Target, pyruvate kinase from Enterobacterales (possibly a single domain): MQPWRAFCLGAEKIPSINVSKHRLDVQFDNVEEAIAMSAMYAANHLKGVTAIITMTESGRTALMTSRISSGLPIFAMSRHERTLNLTALYRGVTPVHFDSANDGVAAASEAVNLLRDKGYLMSGDLVIVTQGDVMSTVGSTNTTRILTVE

Starting nanobody (VHH): DVQLVESGGGLVQPGGSLRLSCAASGFTVNTYRMGWFRQAPGKEREFIGAIRPSGDKPFYAISEKGRFTISRDNSKNTLYLQMNSLRPEDTAVYYCAKNDRRYPSTLQLASYWGQGTLVTVSS

The site centred on target residues R116 to D125, where a helix led through a loop into a strand. The binder's CDR1 and CDR2 gathered around target M122, while CDR3 lay along target G119 and Y120 and reached target T50 and P73.

All structures and binding outcomes were computed, not measured. Numbering is sequential along each chain rather than by an antibody scheme, and residues are the binder's unless marked as the target's.

## Variant 1: F59→N and Q108→A

This variant was predicted to be an improved binder and became the best design so far. In CDR2, F59 had packed against target R116 and M122; N59 kept the methionine contact and hydrogen-bonded to the target S123 backbone. In CDR3, A108 preserved glutamine's backbone hydrogen bond to target G119 and its packing on target Y120. Neither mutation could be credited from this comparison alone.

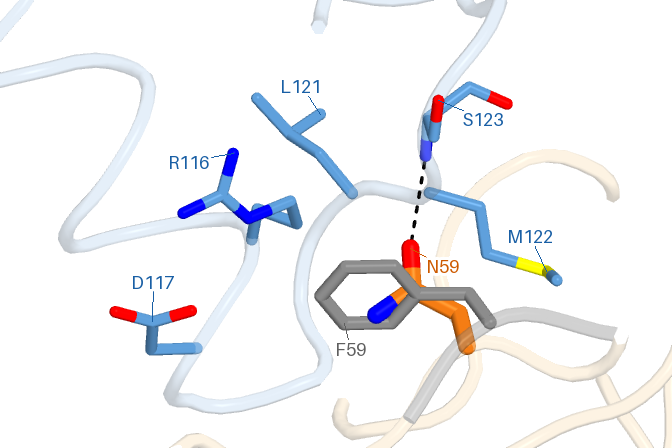
F59→N beside target R116, M122 and S123, with the old side chain gray, the new one orange and target residues blue. In every panel, a dashed line is a polar contact in that particular model; only those that persist from model to model count as bonds in the text.

## Variant 2: R33→K and T106→N

These mutations strongly disfavored predicted binding and were dropped. R33 in CDR1 had contacted target M122 and formed a salt bridge with target D125, while T106 in CDR3 had packed against target Y120 and hydrogen-bonded to its backbone. Although lysine kept the charge and asparagine stayed polar, no reliable complex emerged.

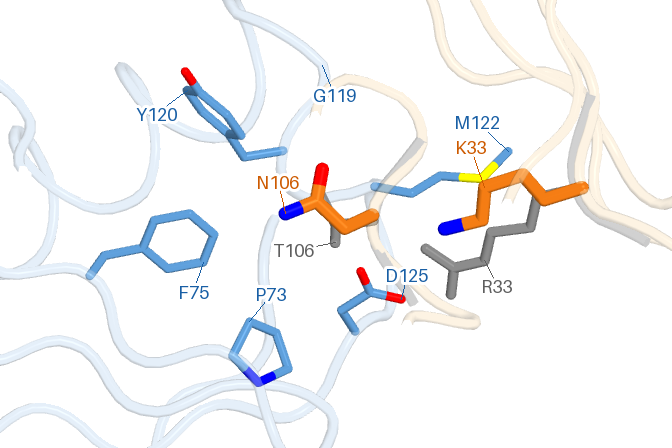
R33→K and T106→N with target Y120, M122 and D125.

## Variant 3: S105→G

Modelling marked this as probably a neutral change, and it was not kept. S105 in CDR3 had rested on target T50 and hydrogen-bonded to its backbone. Glycine only grazed target T50, Y120 and D125, suggesting that the serine contacts brought little net benefit.

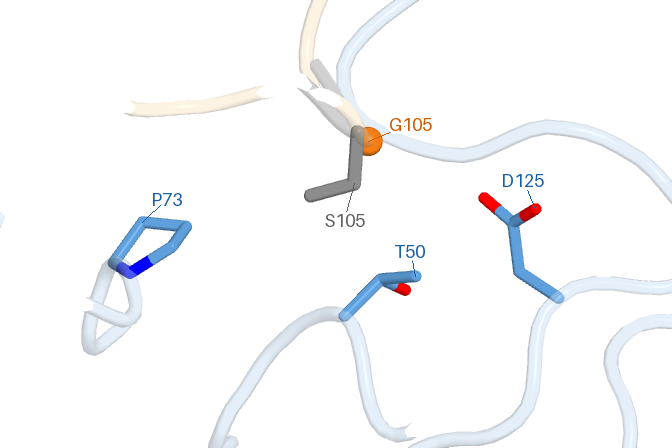
S105→G with target T50, P73 and D125.

## Variant 4: R52→H

The binder's predicted hold on the target was essentially unchanged, and R52 stayed. Histidine maintained this CDR2 position's packing against target M122 but lost a hydrogen bond to the target S123 backbone and a salt bridge with target D125. The contacts did not explain why those losses were tolerated.

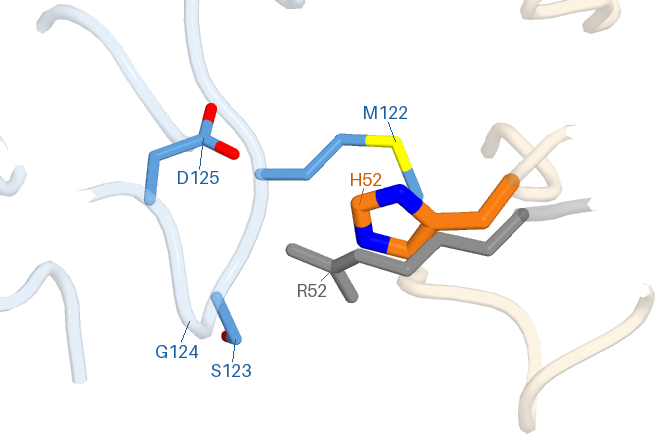
R52→H with target M122, S123 and D125.

## Variant 5: N59→F and T106→G

The computed verdict was a roughly equivalent binder, and neither mutation was retained. F59 leaned on target R116 in place of target M122 and S123. G106 gave up threonine's packing and hydrogen bond at target Y120 and merely brushed the loop. The even result could have concealed opposing effects.

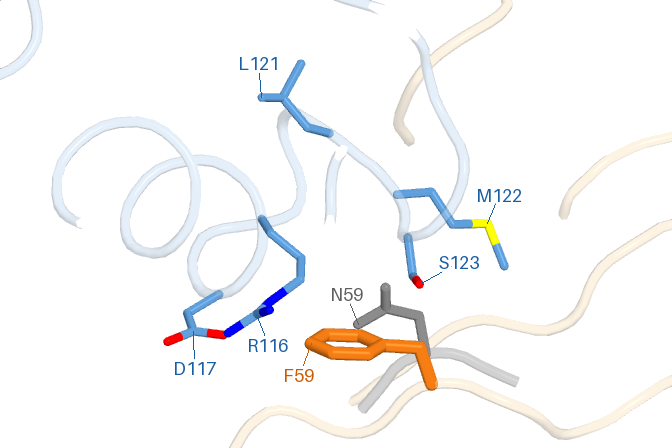
N59→F with target R116, M122 and S123.

## Variant 6: I51→V and L109→I

The pair had little influence on predicted binding and was set aside. Position 51 in CDR2 hardly reached target M122 with either side chain. In CDR3, L109 had contacted target F75, T94 and Y120, whereas isoleucine kept only the tyrosine contact. A similarly sized hydrophobic residue apparently sufficed.

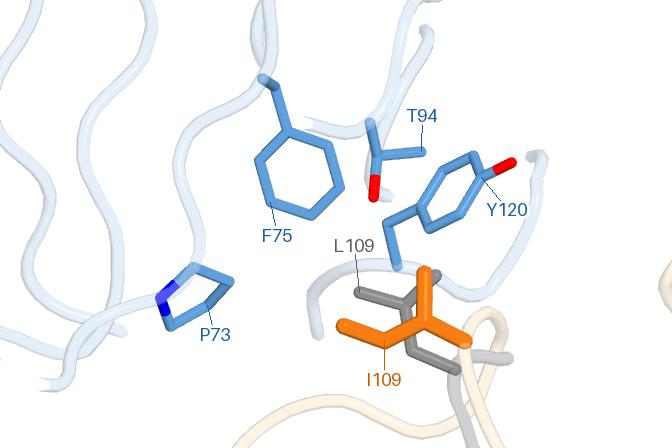
L109→I with target F75, T94 and Y120.

## Variant 7: N59→F

By prediction this was probably a worse binder, so N59 stayed. Phenylalanine again exchanged packing on target M122 and the hydrogen bond to target S123 for contact with target R116. Since variant 5 had held level with the same mutation, T106→G appeared to have offset the cost there, for reasons the contacts left unclear.

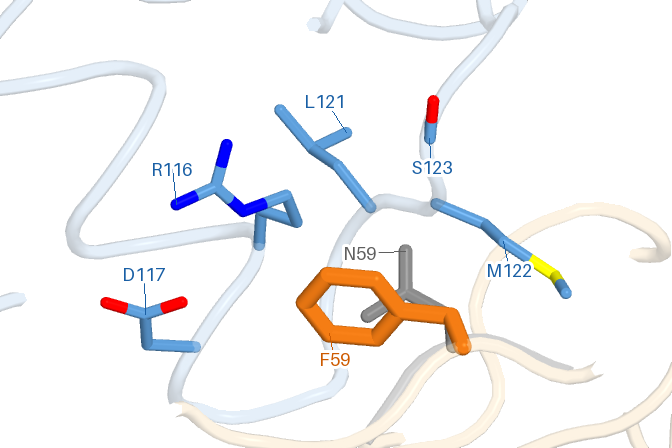
N59→F beside target R116, M122 and S123.

## Variant 8: Y103→D and A108→F

The modelled hold on the target was weaker, and both mutations were discarded. Y103 in CDR3 had covered target L72 and P73, a nonpolar patch ill suited to aspartate, which found no stable contact. F108 lost the backbone hydrogen bond to target G119 and the packing on target Y120. S105 also stopped packing on target T50, and T106 released target Y120, suggesting a wider shift of CDR3 that either mutation could have caused.

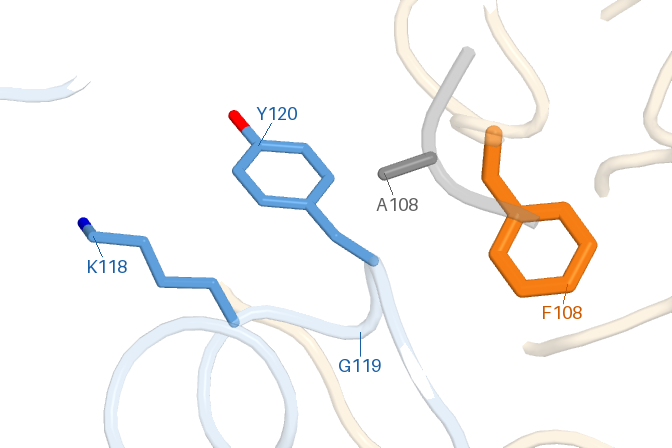
A108→F with target K118, G119 and Y120.

## Variant 9: R33→A and N59→F

The prediction was a greatly improved binder, which became the best design so far. A33 lost the salt bridge with target D125 but still touched target M122, and F59 now packed against target R116, M122 and S123 together. L107 gained contact with target M122 as A50 lost it, and A108 gained packing on target G119.

Only R33→A separated this design from variant 7, so it accounted for the gain when F59 was present. Removing the long arginine plausibly let neighbouring side chains close around the target methionine.

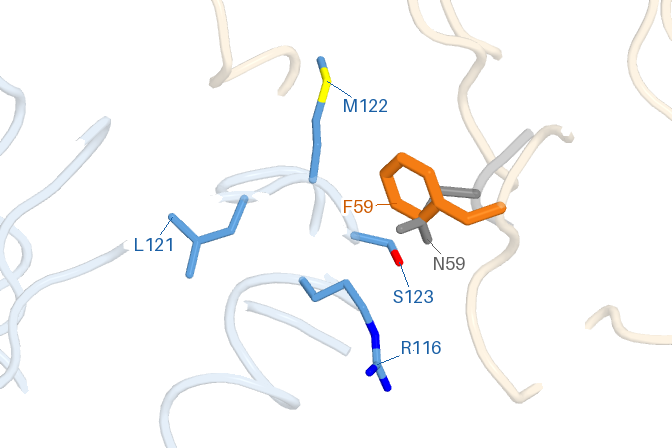
N59→F with target R116, L121, M122 and S123.

## Variant 10: R52→Q and S105→E

Together these mutations sharply disfavored computed binding and were rejected. R52 had engaged target M122, S123 and D125, while S105 had touched target T50 and, in this background, hydrogen-bonded to target D125. The variant could not be placed with confidence. Removing a positive charge and adding a negative one near that aspartate may have caused repulsion.

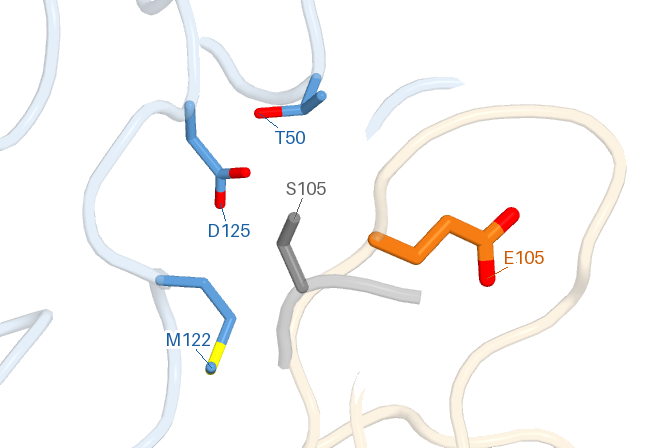
S105→E with target T50, M122 and D125.

## Variant 11: S105→G

Modelling indicated that this was probably a better binder, and it became the best design so far. Glycine traded serine's contacts with target T50 and D125 for glancing ones. Elsewhere, Y103 gained packing on target L72 and T106 a hydrogen bond to the target G119 backbone, although R52 stopped packing on target M122. Glycine's small size or flexibility may have let CDR3 settle more closely. The benefit depended on background, as the mutation had been neutral alongside R33 and N59.

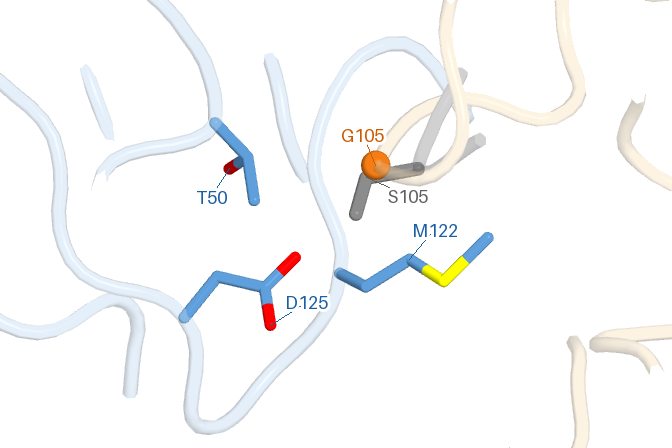
S105→G with target T50, M122 and D125.

## Variant 12: F59→V and L109→W

The binder's expected hold was far weaker, and the pair was dropped. F59 had spanned target R116, M122 and S123, and L109 had fitted against target F75 and Y120. No dependable bound arrangement was found. Valine may have been too short, tryptophan too bulky, or both.

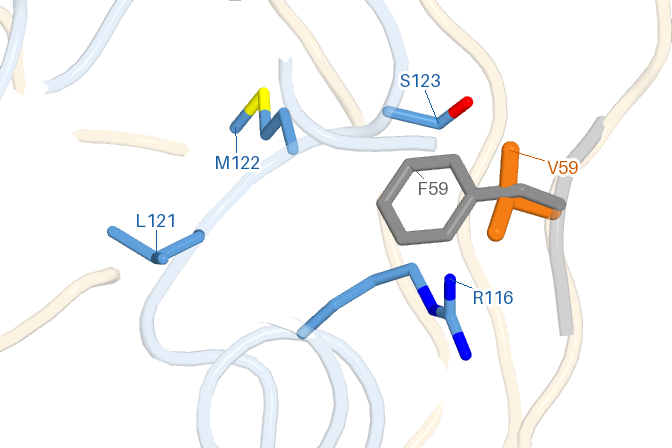
F59→V, overlaid on the earlier design's pose, with target R116, M122 and S123.

## Variant 13: R52→T and L107→D

The computed verdict was a severely impaired binder, which was not kept. R52 had bonded to target S123 and D125, while L107 in CDR3 had paired backbones with target G119 and packed against target M122. The new contacts could not be resolved. Given the earlier tolerance of R52→H, a charge beside the nonpolar methionine was a plausible cause, though it was not isolated.

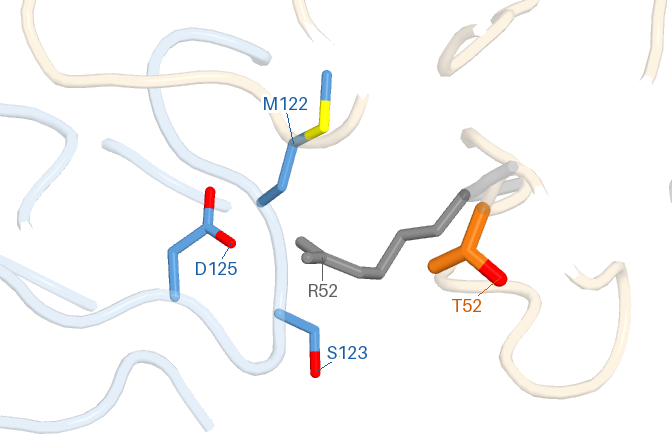
R52→T, overlaid on the earlier design's pose, with target M122, S123 and D125.

## Variant 14: L109→G

This mutation strongly disfavored predicted binding, and L109 stayed. Removing the side chain that had lain against target F75 and Y120 left no credible complex. With isoleucine tolerated earlier, the result suggested that this aromatic patch needed hydrophobic bulk, although glycine may also have loosened the loop.

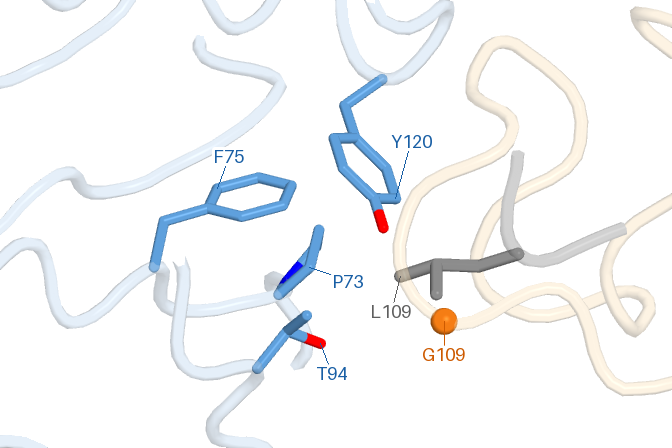
L109→G with target F75, T94 and Y120.

## Variant 15: G105→P and T106→V

By prediction this was probably a much worse binder, and it was discarded. G105 had only skimmed the surface, but T106 had packed on target Y120 and hydrogen-bonded to the target G119 and Y120 backbones. The variant's placement was uncertain. Valine lacks threonine's hydroxyl, yet T106→G had been tolerated in variant 5, so proline's constraint on the backbone was at least as plausible a cause.

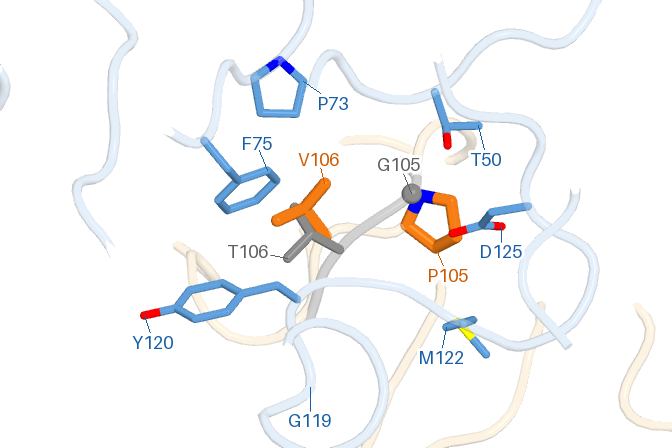
G105→P and T106→V with target T50, G119, Y120 and D125.

## Variant 16: L107→T

The modelled hold on the target was far weaker, and L107 was retained. Leucine had packed against target M122 while its backbone bonded to target G119; threonine yielded no trustworthy pose. Shorter, polar and branched near the backbone, it may have covered the methionine poorly or distorted that pairing.

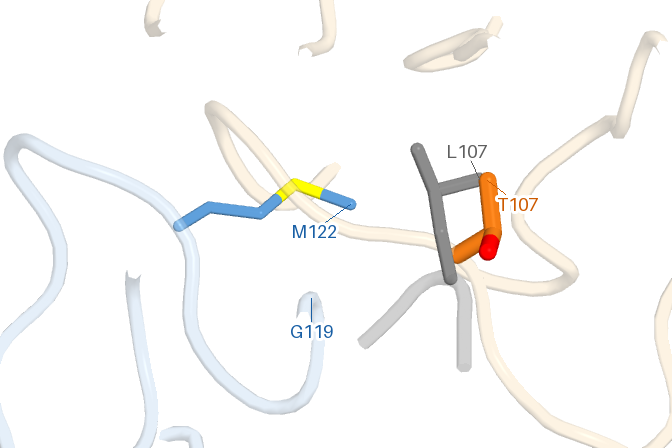
L107→T, overlaid on the earlier design's pose, with target G119 and M122.

## Final design and target preferences

Variant 11 was the best overall. It differed from the start by R33→A, S105→G and Q108→A, with position 59 restored to phenylalanine. Its interface was confidently modelled and its predicted binding far better than the start's.

Final sequence: DVQLVESGGGLVQPGGSLRLSCAASGFTVNTYAMGWFRQAPGKEREFIGAIRPSGDKPFYAISEKGRFTISRDNSKNTLYLQMNSLRPEDTAVYYCAKNDRRYPGTLALASYWGQGTLVTVSS

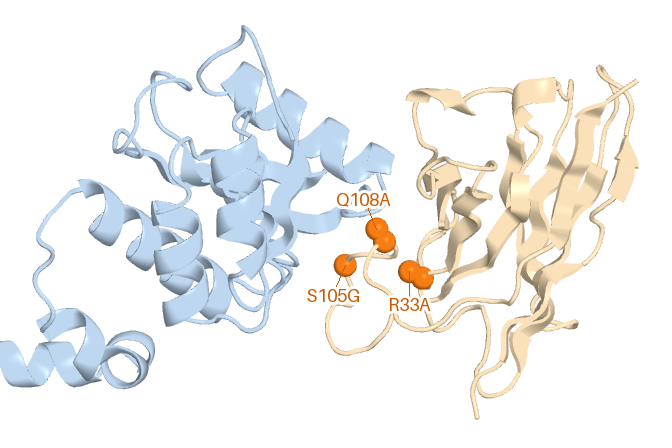
The final complex, with the target pale blue, the binder pale orange and side chains that differ from the start as orange spheres.

The predictions favored a nonpolar enclosure for target M122, built from a small A33, an aromatic F59 and L107, with F59 paying off in the company of A33. They also favored a CDR3 that followed the target backbone at G119 and Y120, with glycine at 105 and hydrogen bonds from T106 and the backbones of L107 and A108. A medium hydrophobic residue at 109 suited target F75 and Y120, and Y103 covered target L72 and P73. Framework residues F47, A61 and I62 met the helix at target D117, while R52 paired with target D125, though histidine had served in an earlier background.

The clearest things to avoid were a polar residue at 107 and loss of the side chain at 109. Paired mutations also argued, less certainly, against acidic residues at 103 or 105, proline at 105, and large aromatics at 108 or 109.